Tuning a nanobody against a halobacterial output domain protein

The target is a halobacterial output domain-containing protein from a Chloroflexota bacterium.

Target sequence: MFHYERESRTTHSECYVVENESGSRARVDLHYASPLVYATLCVPESWAEEDVQDVIADVDDRYALTADPLRDDLIVTVWRGQEVGVYSQEDGGADD

Starting nanobody sequence: QVQLVESGGGLVQAGGSLRLSCAASGATDNLFAMTWFRQAPGKEREFVAAVNRSGDSTTYLPSVKGRFTISRDNAKNTVYLQMSSLKPEDTAVYYCGGRVLDLGERIRIRQYWGQGTQVTVSS

This is the structural model for those sequences.
């Protein structure tokens, strides 16, 4: 069982954090480029191939189906890894 | 490759019912969501209903919710669309869709389509 939390959404893209029952986290970024949808999925090394396939199917069912129901293919690039950090332009302790 | 063959279309009076079937054959081991779409003359194809792989989650076009029911029989690789309280606006060619996980050179979920079956609702 996976939990999905949206981090961002634009007119043509969505980003989600995927969490399993033990709190381990993956990330999926979707790009809607009709007639195709491109997904980048980054999963921890510990997740089995079956878990990866389940997440791919869930993402298509939950999000891509309604966002572009007439798409030809959902193309998935899968990486193994974990988030190292979140970096932003607010470095240096901005005054506000 | 996956082949999808629709059946069950026809002519029906308003208020009537039809049951559409779509049988999937070929490389169906990774057949995930199955869908129904429709296309009326001069209009773009539109989504009607979807059912996930296990059959426990369904999604409907708002205008058909409560009148149409999608279901699937995974032993037969067949999806059904039970249509009731049909209206002239439901007249269209109905297309079956299938989404297949392909683990070839690139991982993709491919969308396959049937040839369509005509549904005509007369007043």
């Amino acid at each position: 069982m996976f939990h999905y939390e949206r981090e961002s959404r634009t007119t043509h893209s969505e980003c989600y954090v995927v969490e399993n029952e033990s709190g381990s986290r993956a990330r999926v970024d979707l790009h809607y480029a009709s007639p195709l949808v491109y997904a980048t999925l980054c999963v921890p090394e510990s997740w089995a191939e079956e878990d990866v396939q389940d997440v791919i199917a869930d993402v298509d069912d939950r999000y891509a189906l309604t966002a572009d129901p007439l798409r030809d293919d959902l193309i998935v690039t899968v990486w193994r890894g974990q988030e190292v950090g979140v970096y932003s332009q607010e470095d240096g302790g901005a005054d506000d | 490759q996956v082949q999808l063959v629709e059946s069950g279309g026809g002519l029906v009076q308003a208020g009537g019912s039809l049951r559409l079937s779509c049988a999937a054959s070929g490389a169906t081991d990774n057949l995930f969501a199955m869908t129904w779409f429709r296309q009326a003359p001069g209009k773009e194809r539109e989504f009607v209903a979807a059912v996930n792989r296990s059959g426990d989650s369904t999604t409907y076009l708002p205008s058909v919710k409560g009148r149409f029911t999608i279901s699937r029989d995974n032993a037969k690789n067949t999806v059904y669309l039970q249509m009731s309280s049909l209206k002239p606006e439901d007249t269209a060619v109905y297309y079956c869709g299938g989404r297949v996980l392909d683990l070839g050179e690139r991982i993709r979920i491919r969308q396959y389509w049937g040839q369509g079956t005509q549904v005509t609702v007369s007043s």

All structures and binding effects described here are computed, not measured.

Applied to the starting nanobody, R110S is predicted to be detrimental to binding. R110, in the binder's CDR3 loop, only grazes the target's D72 and D73, and serine does the same. The contacts don't explain the loss, though a positive charge may be useful near these acidic residues. The starting design remains the parent sequence.

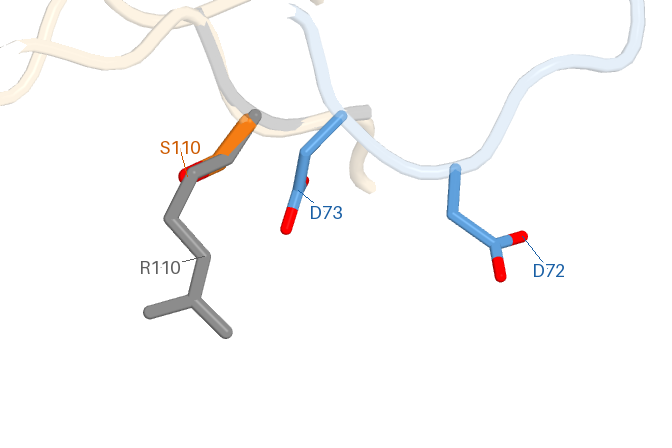
R110S beside target D72 and D73, with the old side chain in gray, the new one in orange and target residues in blue. Throughout, dashed lines are the polar contacts of just the one model drawn; only those that persist from model to model count as bonds in the text.

The computed verdict on I109E is much weaker binding. In CDR3, I109 rests against target I56, D60 and L74, while its backbone hydrogen bonds to R71 and L74. With glutamate, the model finds no reliable pose, plausibly because a negative charge suits neither the hydrophobic neighbors nor D60. I109 stays.

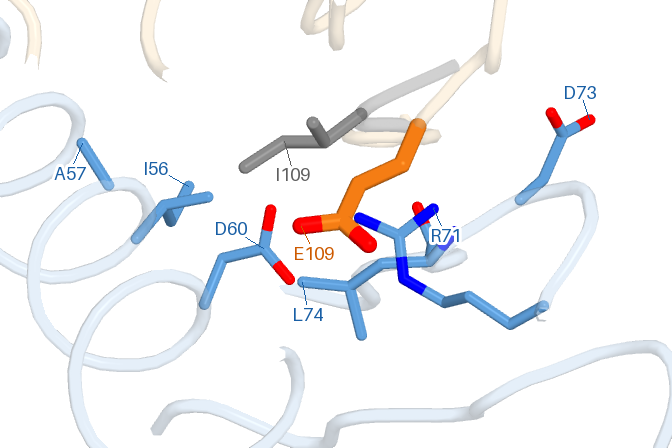
I109E laid onto the earlier design's pose, with target I56, A57, D60, R71, D73 and L74.

The I107W variant is expected to bind about as well as the parent sequence. This CDR3 position keeps its backbone hydrogen bond with target V76, while its packing shifts from V76 to E49, I56 and V78. There seems to be room for a large ring but little reward, and the change is not kept.

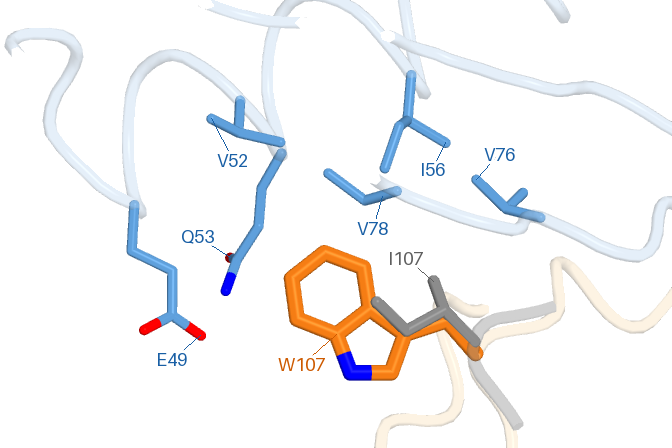
I107W with target E49, V52, Q53, I56, V76 and V78.

N52M appears detrimental to binding in the model. N52, in CDR2, lightly brushes target D61, and the methionine variant cannot be placed with confidence. So faint a contact explains little, although a longer side chain may fit poorly here. Asparagine is retained.

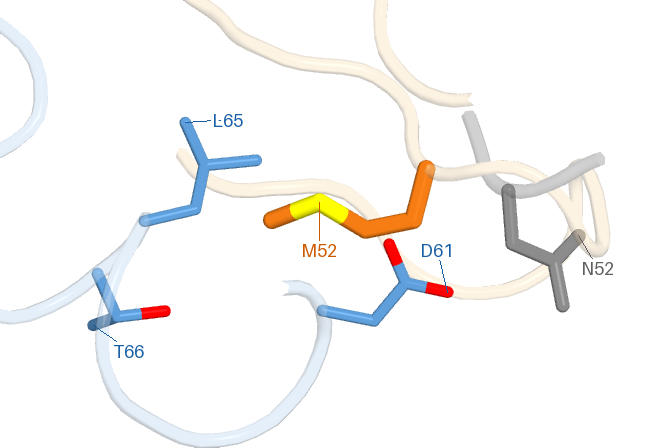
N52M with target D61, L65 and T66.

R106F is worth a look, because it leaves predicted binding about where it was. The CDR3 arginine skims target I75 and T77, and phenylalanine makes no lasting contact. This side chain probably contributes little, and the parent sequence is unchanged.

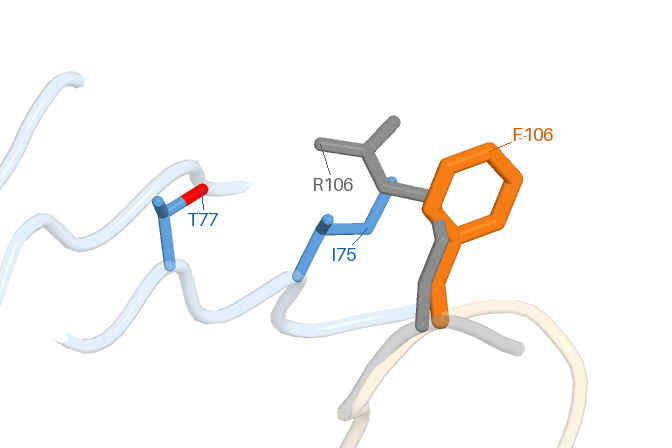
R106F with target I75 and T77.

In this binder, S57W is predicted to be beneficial for binding. The CDR2 serine has no consistent contact with the target, whereas tryptophan lies against the helical target residues D61 and L65. The broad ring likely covers surface that serine cannot reach, outweighing the loss of packing between binder R108 and target I75. S57W joins the parent sequence.

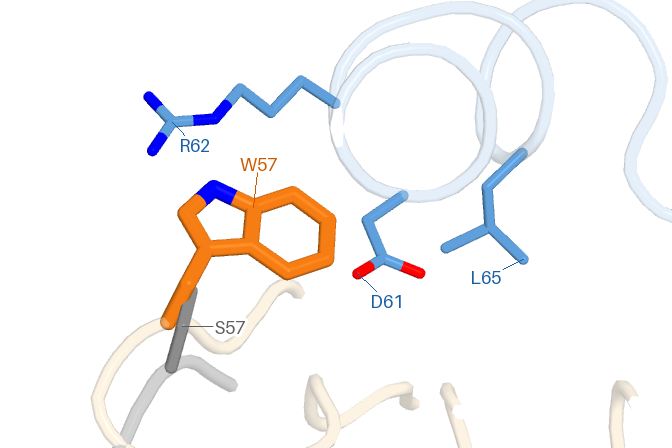
S57W with target D61, R62 and L65.

For R99A, the modelled verdict is a large drop in binding. R99, in CDR3, forms a salt bridge with target D60, hydrogen bonds to the backbone of P69, and leans on L65 and the similarly charged R71. Alanine is presumably too small and nonpolar to replace these interactions. No dependable pose emerges, and the change is dropped.

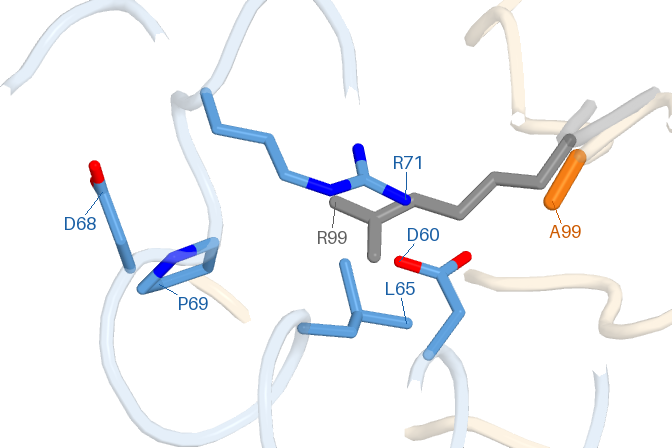
R99A with target D60, L65, D68, P69 and R71.

The R110N variant is predicted to leave the nanobody far less able to bind. R110 has only glancing contact with target R71, D72 and D73, yet with asparagine the binding pose becomes uncertain. As with serine, losing the positive charge near the aspartates is a possible cause. R110 stays.

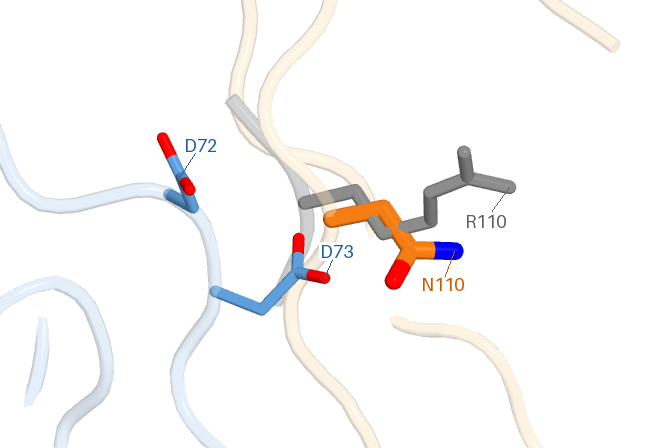
R110N with target D72 and D73.

R110Y appears strongly detrimental to computed binding. Tyrosine settles against target D73, which arginine hardly touches, and binder T35 and I107 gain packing on target L65 and I56, respectively. However, binder Q111 loses its backbone hydrogen bond with target D72. That bond or the missing charge may matter more than the added packing, and the design is set aside.

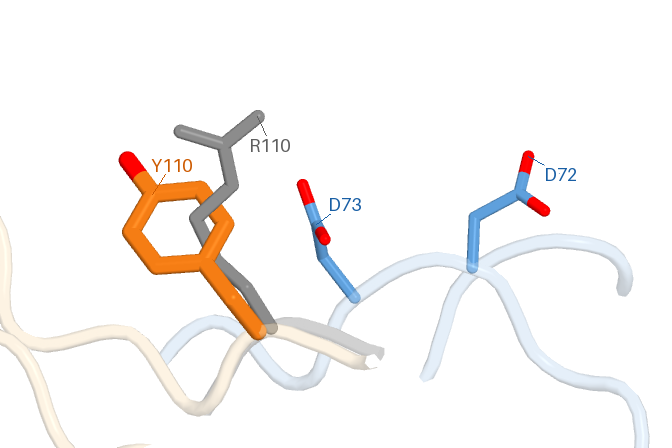
R110Y with target D72 and D73.

I109Q deserves a look, because it is predicted to impair binding severely. Isoleucine's fit against target I56, D60 and L74 gives way to a complex that cannot be modelled confidently. Glutamine is uncharged, so the earlier glutamate result probably reflects more than repulsion: this site seems to need a hydrophobic side chain. The parent sequence keeps I109.

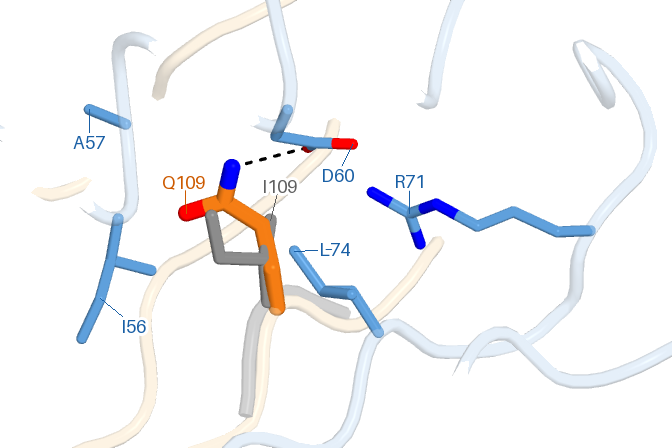
I109Q with target I56, A57, D60, R71 and L74.

Applied to the parent sequence, R99H is predicted to benefit binding. Histidine gives up arginine's salt bridge with target D60 and its bond to P69, but hydrogen bonds to D60 and R71 and packs against D60 and L65. Binder Q111 gains hydrogen bonds to the target backbone at P69 and R71, while binder W57 loses touch with target L65. A likely advantage is that histidine still engages D60 without holding a full positive charge beside R71. R99H is carried forward with S57W.

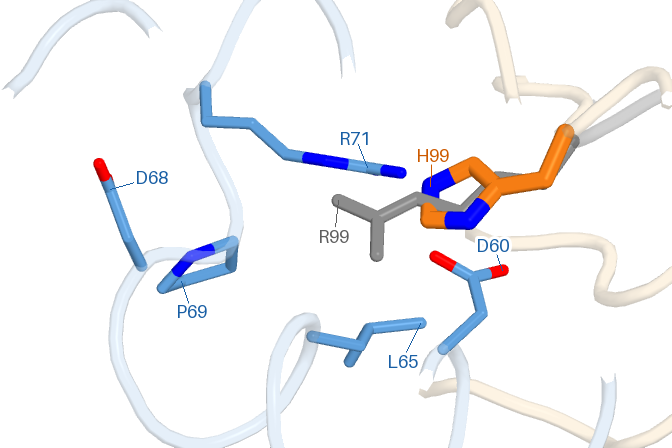
R99H with target D60, L65, D68, P69 and R71.

The predicted verdict on W57F is weaker binding. In the current parent sequence, the CDR2 tryptophan spans target D61 and R62, while phenylalanine reaches only R62. The larger ring's contact with D61 seems useful, so W57 remains.

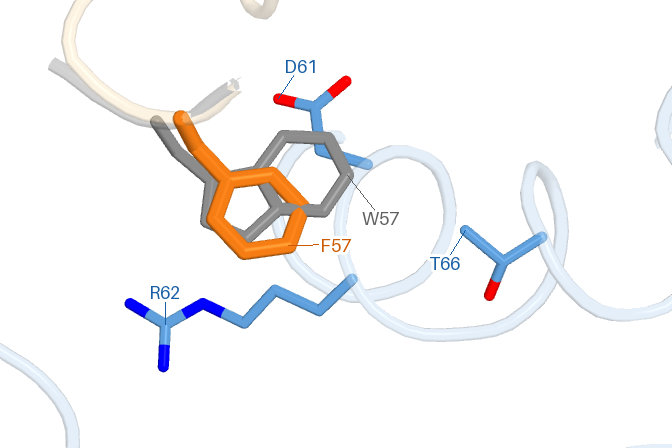
W57F with target D61, R62 and T66.

The L101Y variant is expected to leave the nanobody about as able to bind as before. L101, in CDR3, sits against target Q53, and tyrosine extends that contact to I56. As at binder position 107, a bigger ring reaches further with no evident gain. Leucine stays.

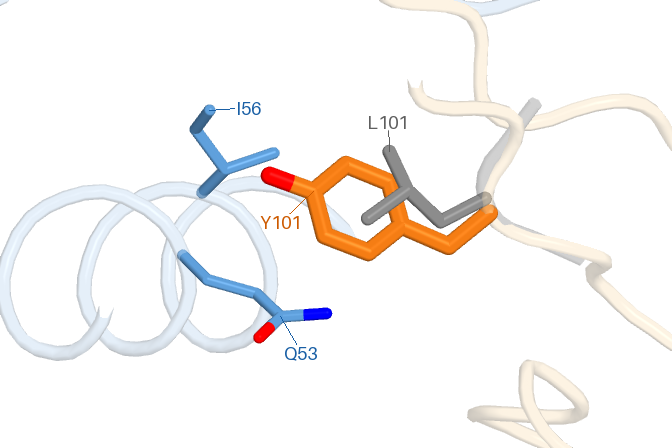
L101Y with target Q53 and I56.

I109W appears highly detrimental to modelled binding. Tryptophan preserves this position's backbone bonds and its packing on target I56 and L74, but trades D60 for A57. Nearby, binder I107 stops packing against target V76, and binder Q111 loses its bond to the backbone of target R71. Binder T35 and H99 gain contact with target L65 and R71, respectively, yet the bulky ring probably disturbs the fit of CDR3. The change is discarded.

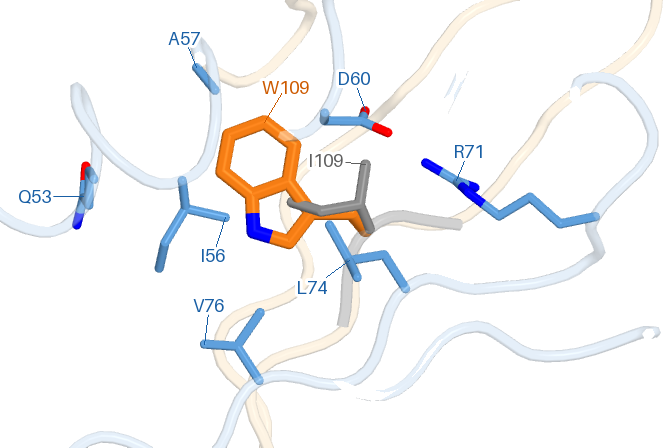
I109W with target Q53, I56, A57, D60, R71, L74 and V76.

I109L is worth examining, because it hardly moves predicted binding. Leucine reproduces isoleucine's packing on target I56, D60 and L74, along with its backbone bonds. Binder Q111 exchanges its hydrogen bonds to target P69 and R71 for packing on D72, and binder H99 gains packing on R71. A hydrophobic residue of the same size seems acceptable here, though the parent sequence keeps isoleucine.

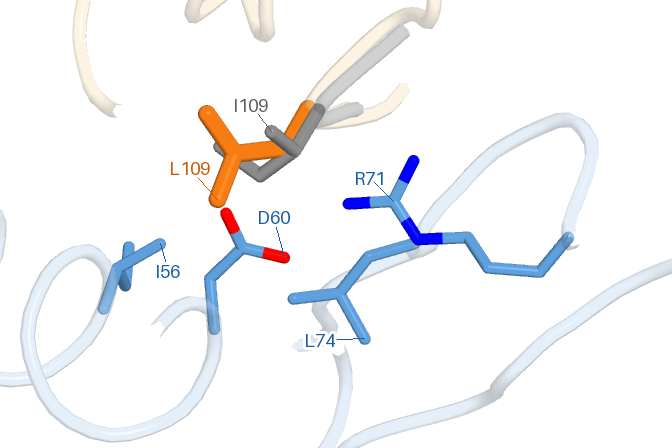
I109L with target I56, D60, R71 and L74.

In this nanobody, Q111E is predicted to be very detrimental to binding. Q111, in CDR3, hydrogen bonds to the target backbone at P69 and R71 and pairs its own backbone with that of D72. The glutamate variant has no trustworthy pose. Its side chain cannot donate hydrogen bonds as the amide does, and it brings negative charge to an aspartate-rich loop, either of which could explain the result. Q111 is retained.

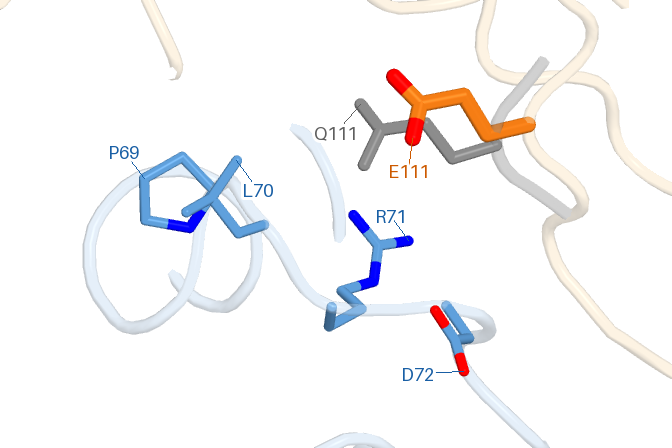
Q111E with target P69, L70, R71 and D72.

For H99V, the computed verdict is far weaker binding. Histidine hydrogen bonds to target D60 and R71 and packs against D60 and L65, while valine yields no convincing complex. Like alanine, it is short and offers D60 no polar partner, which may be the shared problem. H99 stays.

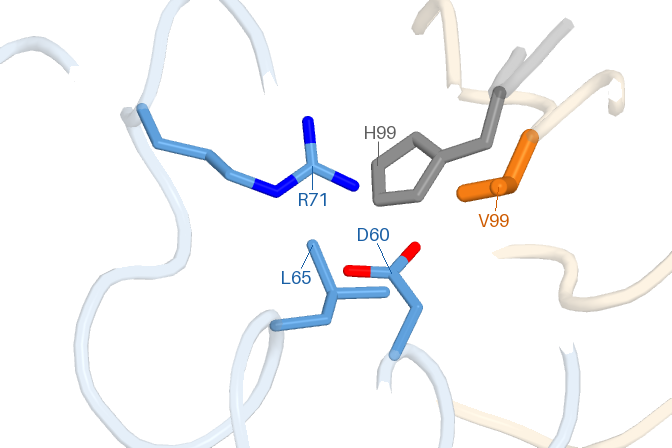
H99V with target D60, L65 and R71.

The N52Q variant is expected to leave the nanobody less able to bind. N52 now rests against target D61, and glutamine keeps that contact while adding a hydrogen bond to D58. Over in CDR3, however, I109 and Q111 lose their hydrogen bonds to target R71. The longer side chain may nudge the binder out of position, and the change is not adopted.

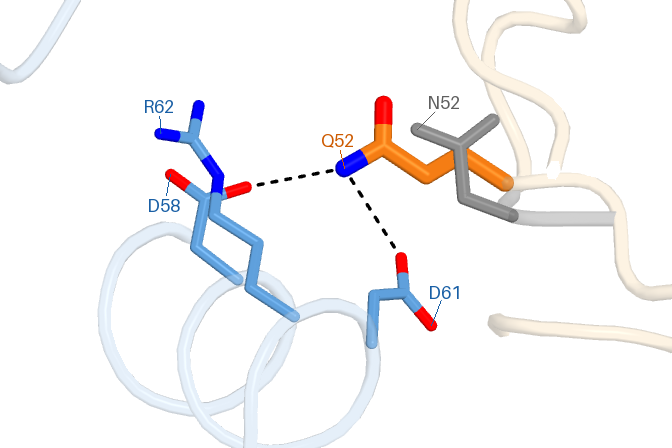
N52Q with target D58, D61 and R62.

R53L appears beneficial to predicted binding. The CDR2 arginine forms a salt bridge with target D54, whereas leucine has no persistent target contact. Binder T35 gains packing on target L65, but binder H99 loses its packing on target D60, and both H99 and I109 lose hydrogen bonds to target R71. These contacts do not readily explain the improvement. R53L is kept.

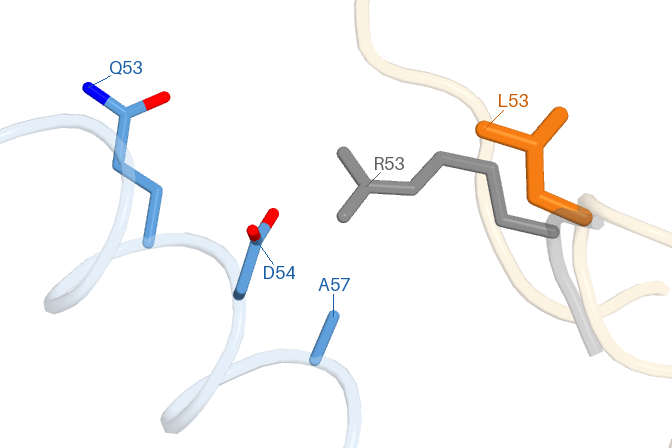
R53L with target Q53, D54 and A57.

The best design overall is R53L/S57W/R99H. It is predicted to bind far better than the starting nanobody, and its interface is modelled with confidence.

Final sequence: QVQLVESGGGLVQAGGSLRLSCAASGATDNLFAMTWFRQAPGKEREFVAAVNLSGDWTTYLPSVKGRFTISRDNAKNTVYLQMSSLKPEDTAVYYCGGHVLDLGERIRIRQYWGQGTQVTVSS

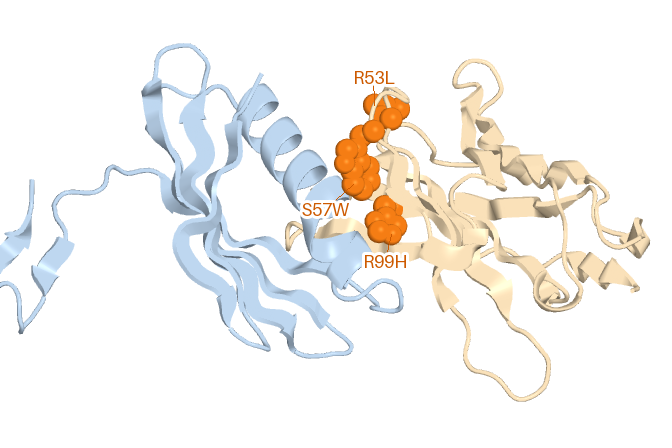
The whole final complex, with the target in pale blue, the binder in pale orange and the R53L/S57W/R99H side chains as orange spheres.

Against this target, the predictions favor a CDR3 whose backbone pairs with the target's strand and adjoining loop, with binder positions 107, 109 and 111 meeting target V76, L74 and D72. Position 109 does best with a medium-sized hydrophobic side chain, isoleucine or leucine. Position 111 favors glutamine over glutamate, and 110 favors arginine despite its light contacts. Position 99 seems to need a polar partner for target D60, with histidine preferred to arginine.

In CDR2, the predictions favor tryptophan at 57 and the compact asparagine at 52, both against target D61, and leucine over arginine at 53. The binder's framework residues F37, R45, F47 and W113 cover the target's hydrophobic L65, P69 and L70, though no design tests them. Aromatic replacements at binder positions 101, 106 and 107 bring no clear predicted gain. The changes the models argue against are polar or oversized residues at 109, small nonpolar ones at 99, a negative charge at 111, longer side chains at 52 and the loss of arginine at 110.